# Tuning a nanobody against TonB

The target was the energy transducer TonB from an unclassified Rhodoferax.

Target sequence: MSAKGTTLPSSQADYLSNPPPPYPPLSLRLNEQGKVVVRVLIGKDGLALDGNIAQSSGFDRLDRAALKAVMAWRYVPGTVDGQARDMWFDVPVHFKPPR

Starting nanobody, numbered sequentially rather than by an antibody scheme: QVQLVESGGGLVQAGGSLRLSCAASGYIDDVIVMGWFRQAPGKEREGVAAMSLYGGGTLYADSVKGRFTISRDKGKNTVYLQMDSLKPEDTATYYCAAREITIGPPEWKHWGQGTQVTVSS

Backbone model:
């Protein structure tokens, strides 16, 4: 249940076409994997304005790959009382090796 | 190491325009935001404008919205600040700054030497 008057940003509308972060090749060879949470400021126009790592995977390569990809994505902006607003949003990214 | 070199400052009459440039060089792979700050004599340094290098999003201080525009030249790793409708209160040393990927709160680690902008009444 969302708070009244506030709608969070989204990276998931079909028309956005946001590709997942590329798996760094050295990370695959070294069996590095895990979850990164990227905290991004999503502007009223749906573009990322700023970002940082809110939760590290423990591996710098994975953290950098996740942040760079998420910062390049397009978003549906968040709203307050139906008006688009700049809004911070946390984006989880999972790196799992292919079987 | 990241190096930042500003240019384009000068003396201009109120209502005039200037364009500042900031050339970035060195190891810039982890730089994610570049921006402009300013500091007038006797005042704290304040943010003016910033631009995300991956998504192209921009932020402006309220005092400059509609008058200043930040942009970049992808081919030259250069960020610009177009300053229009200049006012005497815009007089300051303007600094380019760059921010790298961080875990936790963001930090502005890299700074240029500054370029003076003086707006006469």
């Amino acid at each position: 249940m969302s708070a009244k008057g506030t709608t969070l940003p989204s990276s998931q509308a079909d028309y956005l076409s946001n590709p997942p972060p590329p798996y760094p090749p050295l990370s695959l060879r070294l069996n590095e994997q895990g979850k990164v949470v990227v905290r991004v400021l999503i502007g009223k126009d749906g573009l990322a304005l700023d970002g940082n790592i809110a939760q590290s995977s423990g591996f710098d390569r994975l953290d950098r790959a996740a942040l760079k990809a998420v910062m390049a994505w397009r978003y549906v902006p968040g709203t307050v009382d139906g008006q688009a607003r700049d809004m911070w949003f946390d984006v989880p990214v999972h790196f799992k090796p292919p079987r | 190491q990241v190096q930042l070199v500003e240019s384009g400052g000068g003396l201009v009459q109120a209502g005039g325009s200037l364009r500042l440039s900031c050339a970035a060089s060195g190891y810039i792979d982890d730089v994610i935001v570049m921006g402009w700050f300013r500091q007038a004599p006797g005042k704290e340094r304040e943010g003016v404008a910033a631009m995300s290098l991956y998504g192209g999003g921009t932020l402006y201080a309220d005092s400059v919205k509609g008058r200043f525009t930040i942009s970049r030249d992808k081919g030259k790793n250069t960020v610009y600040l177009q300053m229009d409708s200049l006012k005497p209160e815009d007089t300051a040393t303007y600094y380019c700054a760059a921010r790298e990927i961080t875990i936790g709160p963001p930090e502005w680690k890299h700074w240029g030497q500054g370029t003076q902008v003086t707006v006469s009444s």

Every structure and every change in binding here was predicted by computer, and none was measured.

## Step 1

Y54->F + G55->N, in the binder's CDR2, was predicted to leave binding about unchanged. F54 lay against the target's helix residues K68 and M71, as tyrosine had. N55 added hydrogen bonds to the target backbone at A48 and M71, but CDR1 lost contacts with the helix. Gains and losses may have cancelled, and the starting design remained the incumbent.

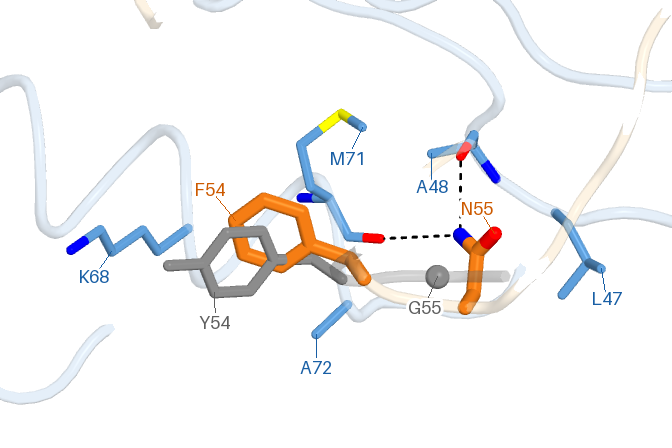
Y54->F + G55->N near target L47, A48, K68, M71 and A72, with old side chains gray, new ones orange and target residues blue. Each close-up shows one of several predicted models, with close polar atoms joined by dashes; the discussion ignores those that don't recur across predictions.

## Step 2

I103->L, in CDR3, made no real difference to predicted binding. Leucine kept the contact with target I53 and let go of S56, suggesting that the latter mattered little. The incumbent stayed.

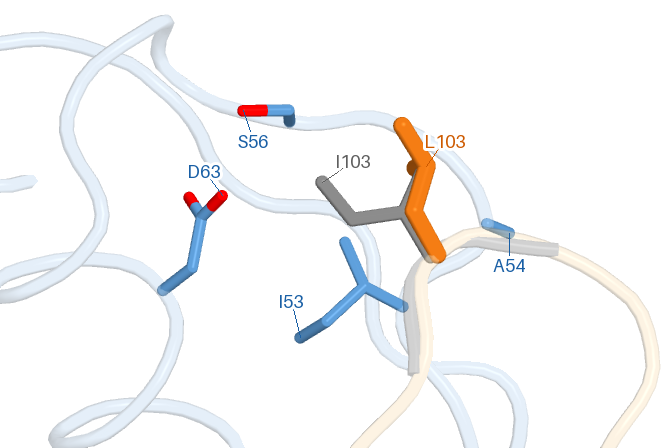
I103->L beside target I53 and S56.

## Step 3

P106->Y, also in CDR3, was predicted to diminish binding and was dropped. Proline had only grazed target N52, and tyrosine only grazed target D50. These contacts explain little, though proline's rigid ring may have helped shape the loop.

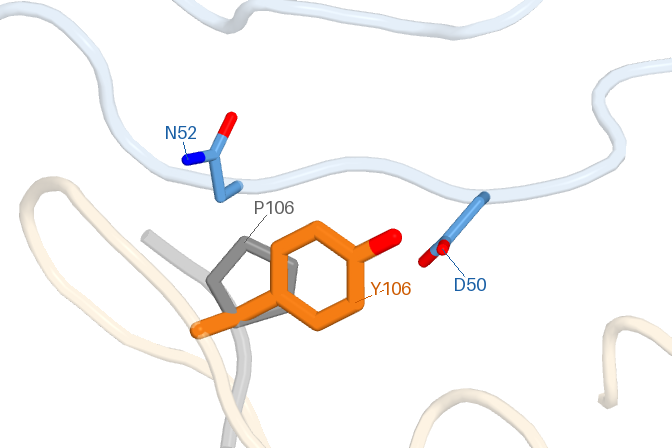
P106->Y near target D50 and N52.

## Step 4

G55->S was predicted to boost binding. Glycine had offered almost nothing to the target, whereas serine rested against L47 and hydrogen-bonded to the backbone of A48. A small hydroxyl side chain apparently suited this exposed target loop, and the design became the incumbent.

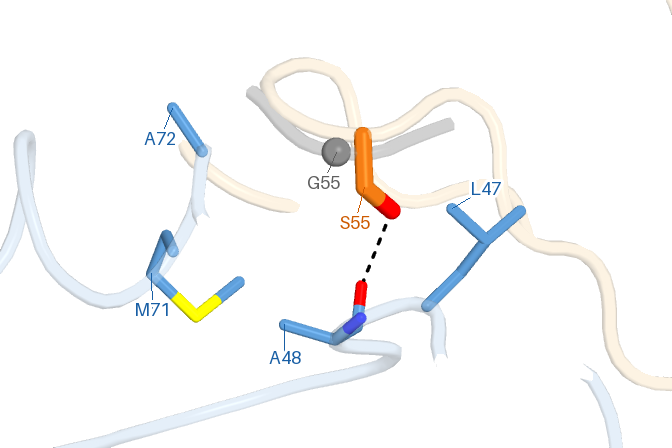
G55->S near target L47, A48, M71 and A72.

## Step 5

With S52->G + Y54->R in CDR2, predicted binding diminished sharply. Glycine gave up serine's hydrogen bond to the target's A48 backbone and most of its contact with L49, which binder L59 also left. R54 lay along the helix and bonded to the backbone of target K68, but brought positive charge near that lysine. Either mutation could have been responsible, and neither was kept.

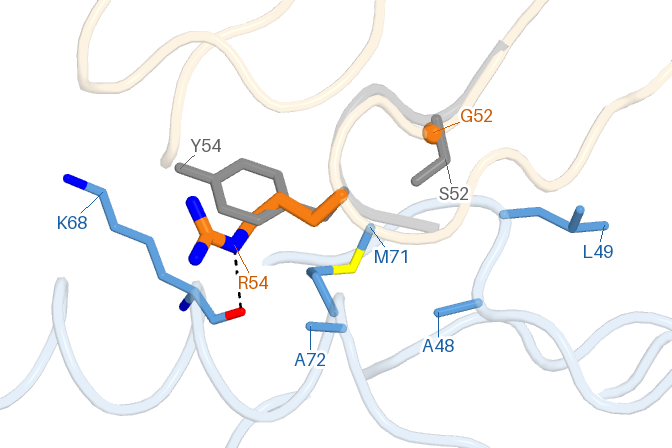
S52->G + Y54->R near target A48, L49, K68 and M71.

## Step 6

Y54->R + G104->R was predicted to diminish binding greatly and was discarded. R54 sat as before. In CDR3, G104 had hydrogen-bonded through its backbone to target N52 and I53, while R104 found no stable contact. A new salt bridge from binder D29 to target K68 did not compensate. Losing the backbone pairing was a plausible cause, although R54 may have contributed.

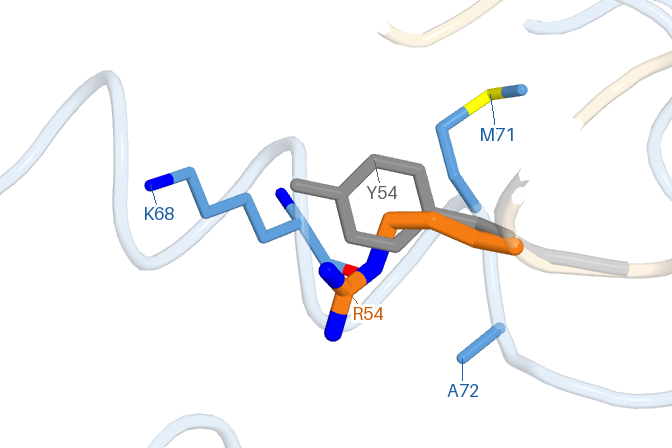
Y54->R beside target K68, M71 and A72.

## Step 7

Shortening a CDR3 side chain with I101->V was predicted to diminish binding. Isoleucine had spanned target R64, L67 and K68, while valine reached only L67. The extra carbon probably helped cover the helix, so isoleucine stayed.

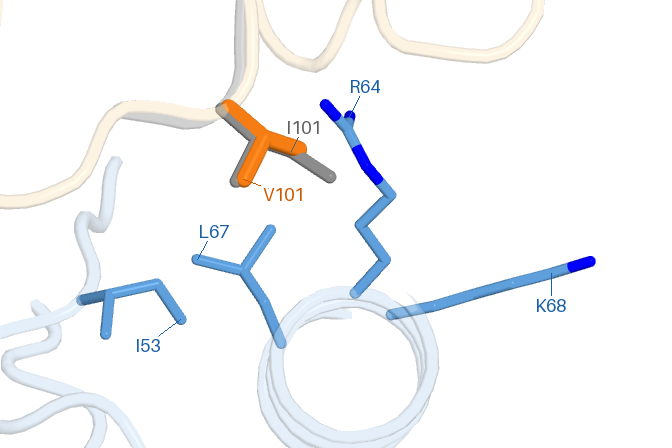
I101->V near target R64, L67 and K68.

## Step 8

For S55->V, the prediction was greatly diminished binding. Valine touched target L47 and A72 but had no hydroxyl for the A48 backbone, and binder S52 lost its own bond to A48. Nonpolar contact seemed a poor substitute for these hydrogen bonds, and serine was retained.

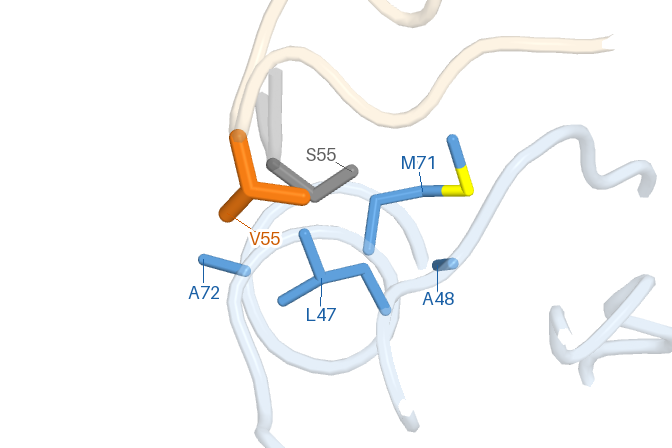
S55->V near target L47, A48 and A72.

## Step 9

D30->Q, in CDR1, was predicted to diminish binding. Aspartate had formed salt bridges with target R64 and K68, whereas neutral glutamine merely leaned on R64. This basic stretch of helix appeared to prefer an acid, and D30 stayed.

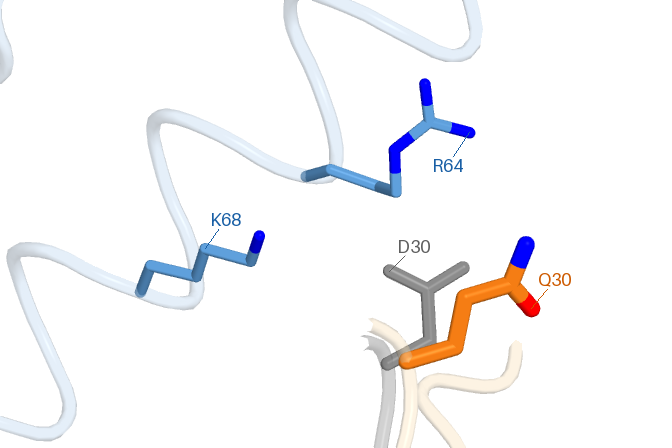
D30->Q beside target R64 and K68.

## Step 10

Together, D30->Q + S55->V diminished predicted binding severely. The binder could not be placed reliably, so no new contacts could be read. Each mutation had already fared poorly alone, and the pair removed both the acid and the hydroxyl. The incumbent stood.

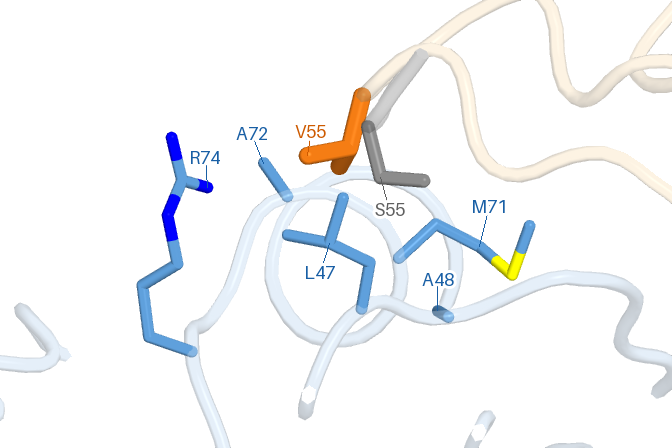
S55->V near target L47, A48, M71 and A72.

## Step 11

S52->N + T58->A, in CDR2, was predicted to boost binding. Binder N52 kept serine's bond to the target's A48 backbone, added one to the backbone of M71, and nestled among A48, L49 and M71. Nearby, binder I32, Y54 and L59 gained contacts with target M71, A72 and L41 respectively, while V33 left target D50.

Position 58 only brushed target L49 before and after. Asparagine was therefore the likelier contributor, though the pair was not separated here. Both entered the incumbent.

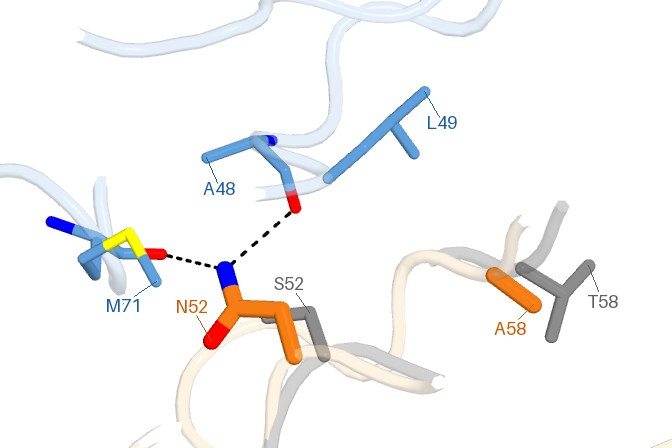
S52->N + T58->A near target A48, L49 and M71.

## Step 12

Predicted binding held roughly steady with R99->N in CDR3. The salt bridge to target D50 became a hydrogen bond, binder V33 and P106 settled against D50, and binder L59 left target L41. A neutral polar partner seemed tolerable, but the incumbent was unchanged.

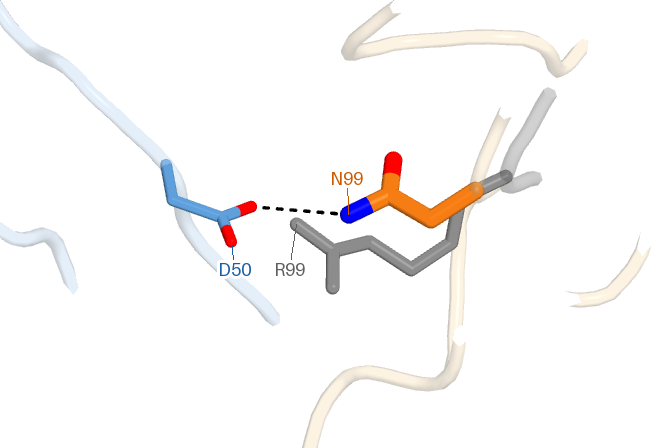
R99->N beside target D50.

## Step 13

R99->K was predicted to boost binding and joined the incumbent. Lysine preserved the salt bridge with target D50, while binder V33 regained D50 and L59 left target L41. Both shifts had also accompanied asparagine, so they could not explain the gain alone. Perhaps lysine supplied the charge while leaving more room than arginine.

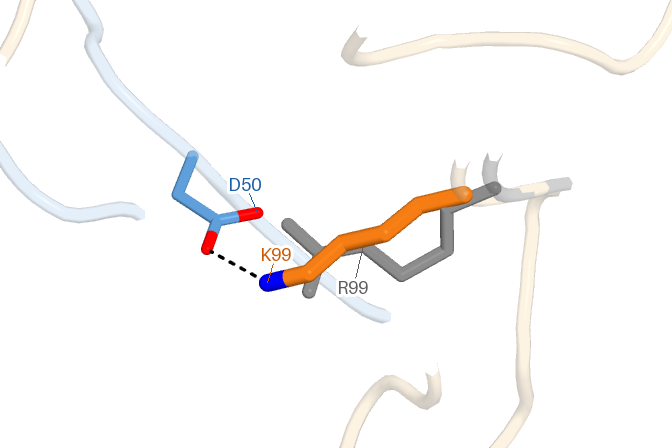
R99->K beside target D50.

## Step 14

S55->V, now on the updated incumbent, was predicted to diminish binding. Valine again exchanged the hydrogen bond to target A48 for contact with L47 and A72. The penalty was smaller than in step 8, possibly because binder N52 held its own bonds. Serine stayed.

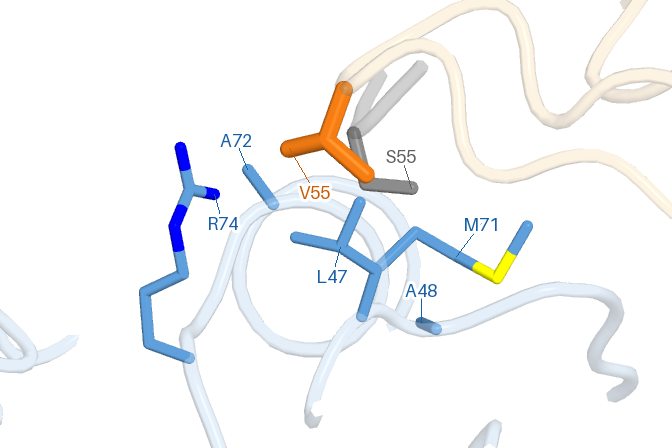
S55->V near target L47, A48 and A72.

## Step 15

Modelled binding diminished with N52->V in the binder. Valine still touched target A48, L49 and M71 but could not hydrogen-bond to their backbone, and binder I32 and V33 lost contacts as well. Filling the space was apparently not enough, so asparagine was kept.

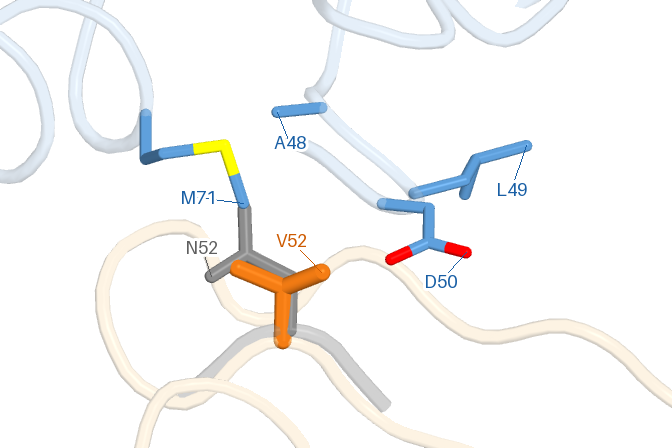
N52->V among target A48, L49 and M71.

## Step 16

S55->N was predicted to diminish binding and was set aside. Asparagine kept the bond to target A48, added one to the M71 backbone and touched L47, so the contacts do not explain the loss. It may have competed with binder N52, which bonded to the same target residues.

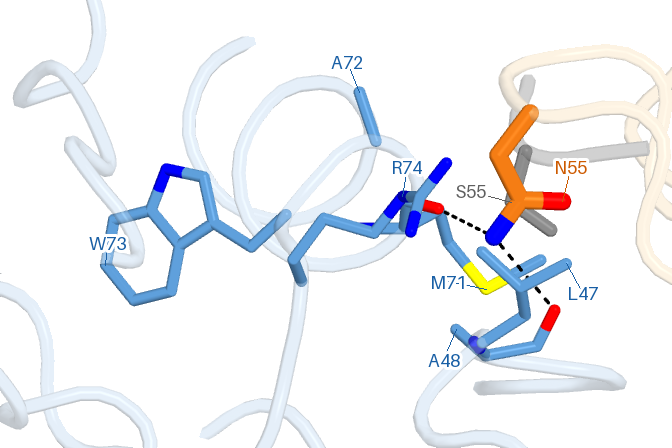
S55->N near target L47, A48 and M71.

## Step 17

D30->N + P106->L brought a steep drop in predicted binding and was rejected. N30 lost the salt bridge to target R64, while L106 extended proline's contact with target N52 to G51. Removing the acid and replacing the proline had each been unfavorable earlier, so both may have contributed.

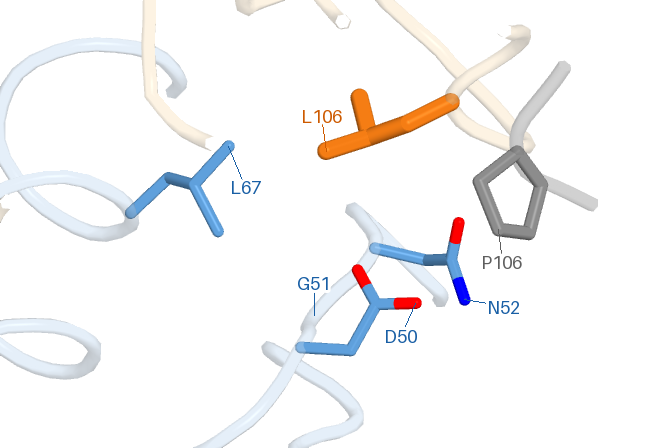
P106->L near target D50, G51 and N52.

## Step 18

D30->R + N52->G was predicted to diminish binding. R30 found a salt bridge with target D60 but sat close to the like charge of R64. G52 gave up the hydrogen bonds to target A48 and M71, along with most of its packing. Either could account for the loss, and the incumbent stayed.

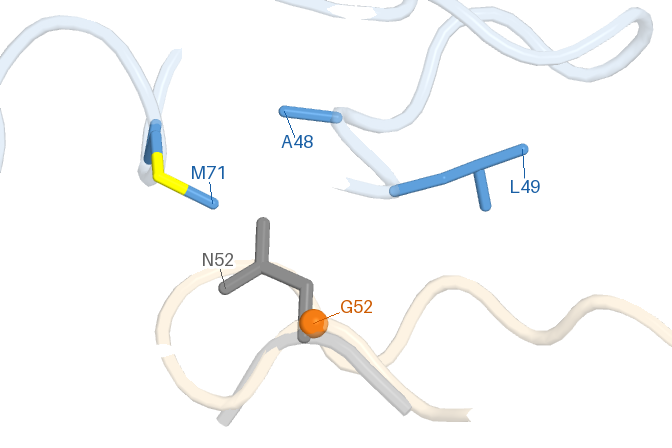
Binder N52->G near target A48, L49 and M71.

## Step 19

V33->Y + S55->M, in CDR1 and CDR2, was predicted to diminish binding heavily and was not kept. Valine had rested on target D50, and serine had bonded to the A48 backbone. Both replacements were bulkier, so crowding was possible, but the modelled complex was too uncertain to show a cause.

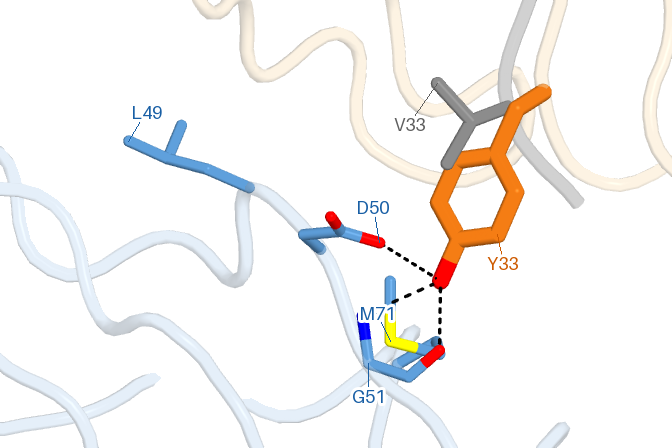
V33->Y near target L49, D50, G51 and M71.

## What TonB wants from a binder

The best design came from step 13 and carried S52->N + G55->S + T58->A + R99->K. It was predicted to bind far better than the start, with a confidently modelled interface.

Final sequence: QVQLVESGGGLVQAGGSLRLSCAASGYIDDVIVMGWFRQAPGKEREGVAAMNLYSGGALYADSVKGRFTISRDKGKNTVYLQMDSLKPEDTATYYCAAKEITIGPPEWKHWGQGTQVTVSS

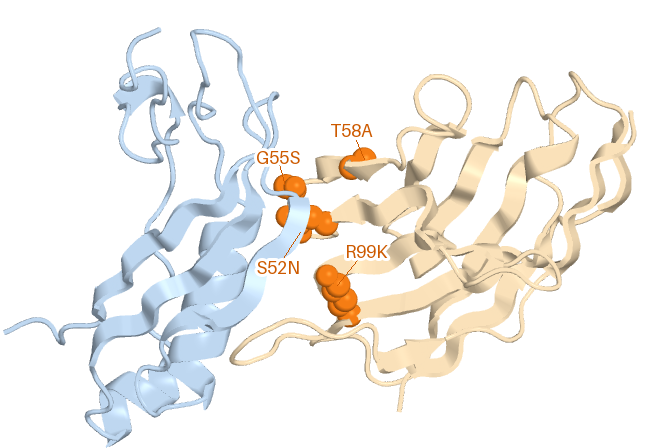
The final complex, with the target pale blue, the binder pale orange and side chains that differ from the start as orange spheres.

In CDR2, the predictions favor compact polar side chains that bond to exposed target backbone: asparagine at 52 for A48 and M71, and serine at 55 for A48. Valine at either position, or asparagine at 55 alongside binder N52, is best avoided.

Along the target helix, they favor an acid at binder position 30 facing R64, and isoleucine rather than valine at 101 over R64 and L67. Binder I32 and an aromatic ring at 54 cover M71. Arginine at 54 fared badly, though it was only tried alongside other mutations.

Along the target strand, the favored arrangement has lysine at 99 opposite D50 and the backbone of binder T102 and G104 paired with I53. Position 103 accepts isoleucine or leucine, while glycine at 104 and proline at 106 seem best left alone. Throughout, the predictions favor matched charges and well-placed backbone hydrogen bonds over added bulk.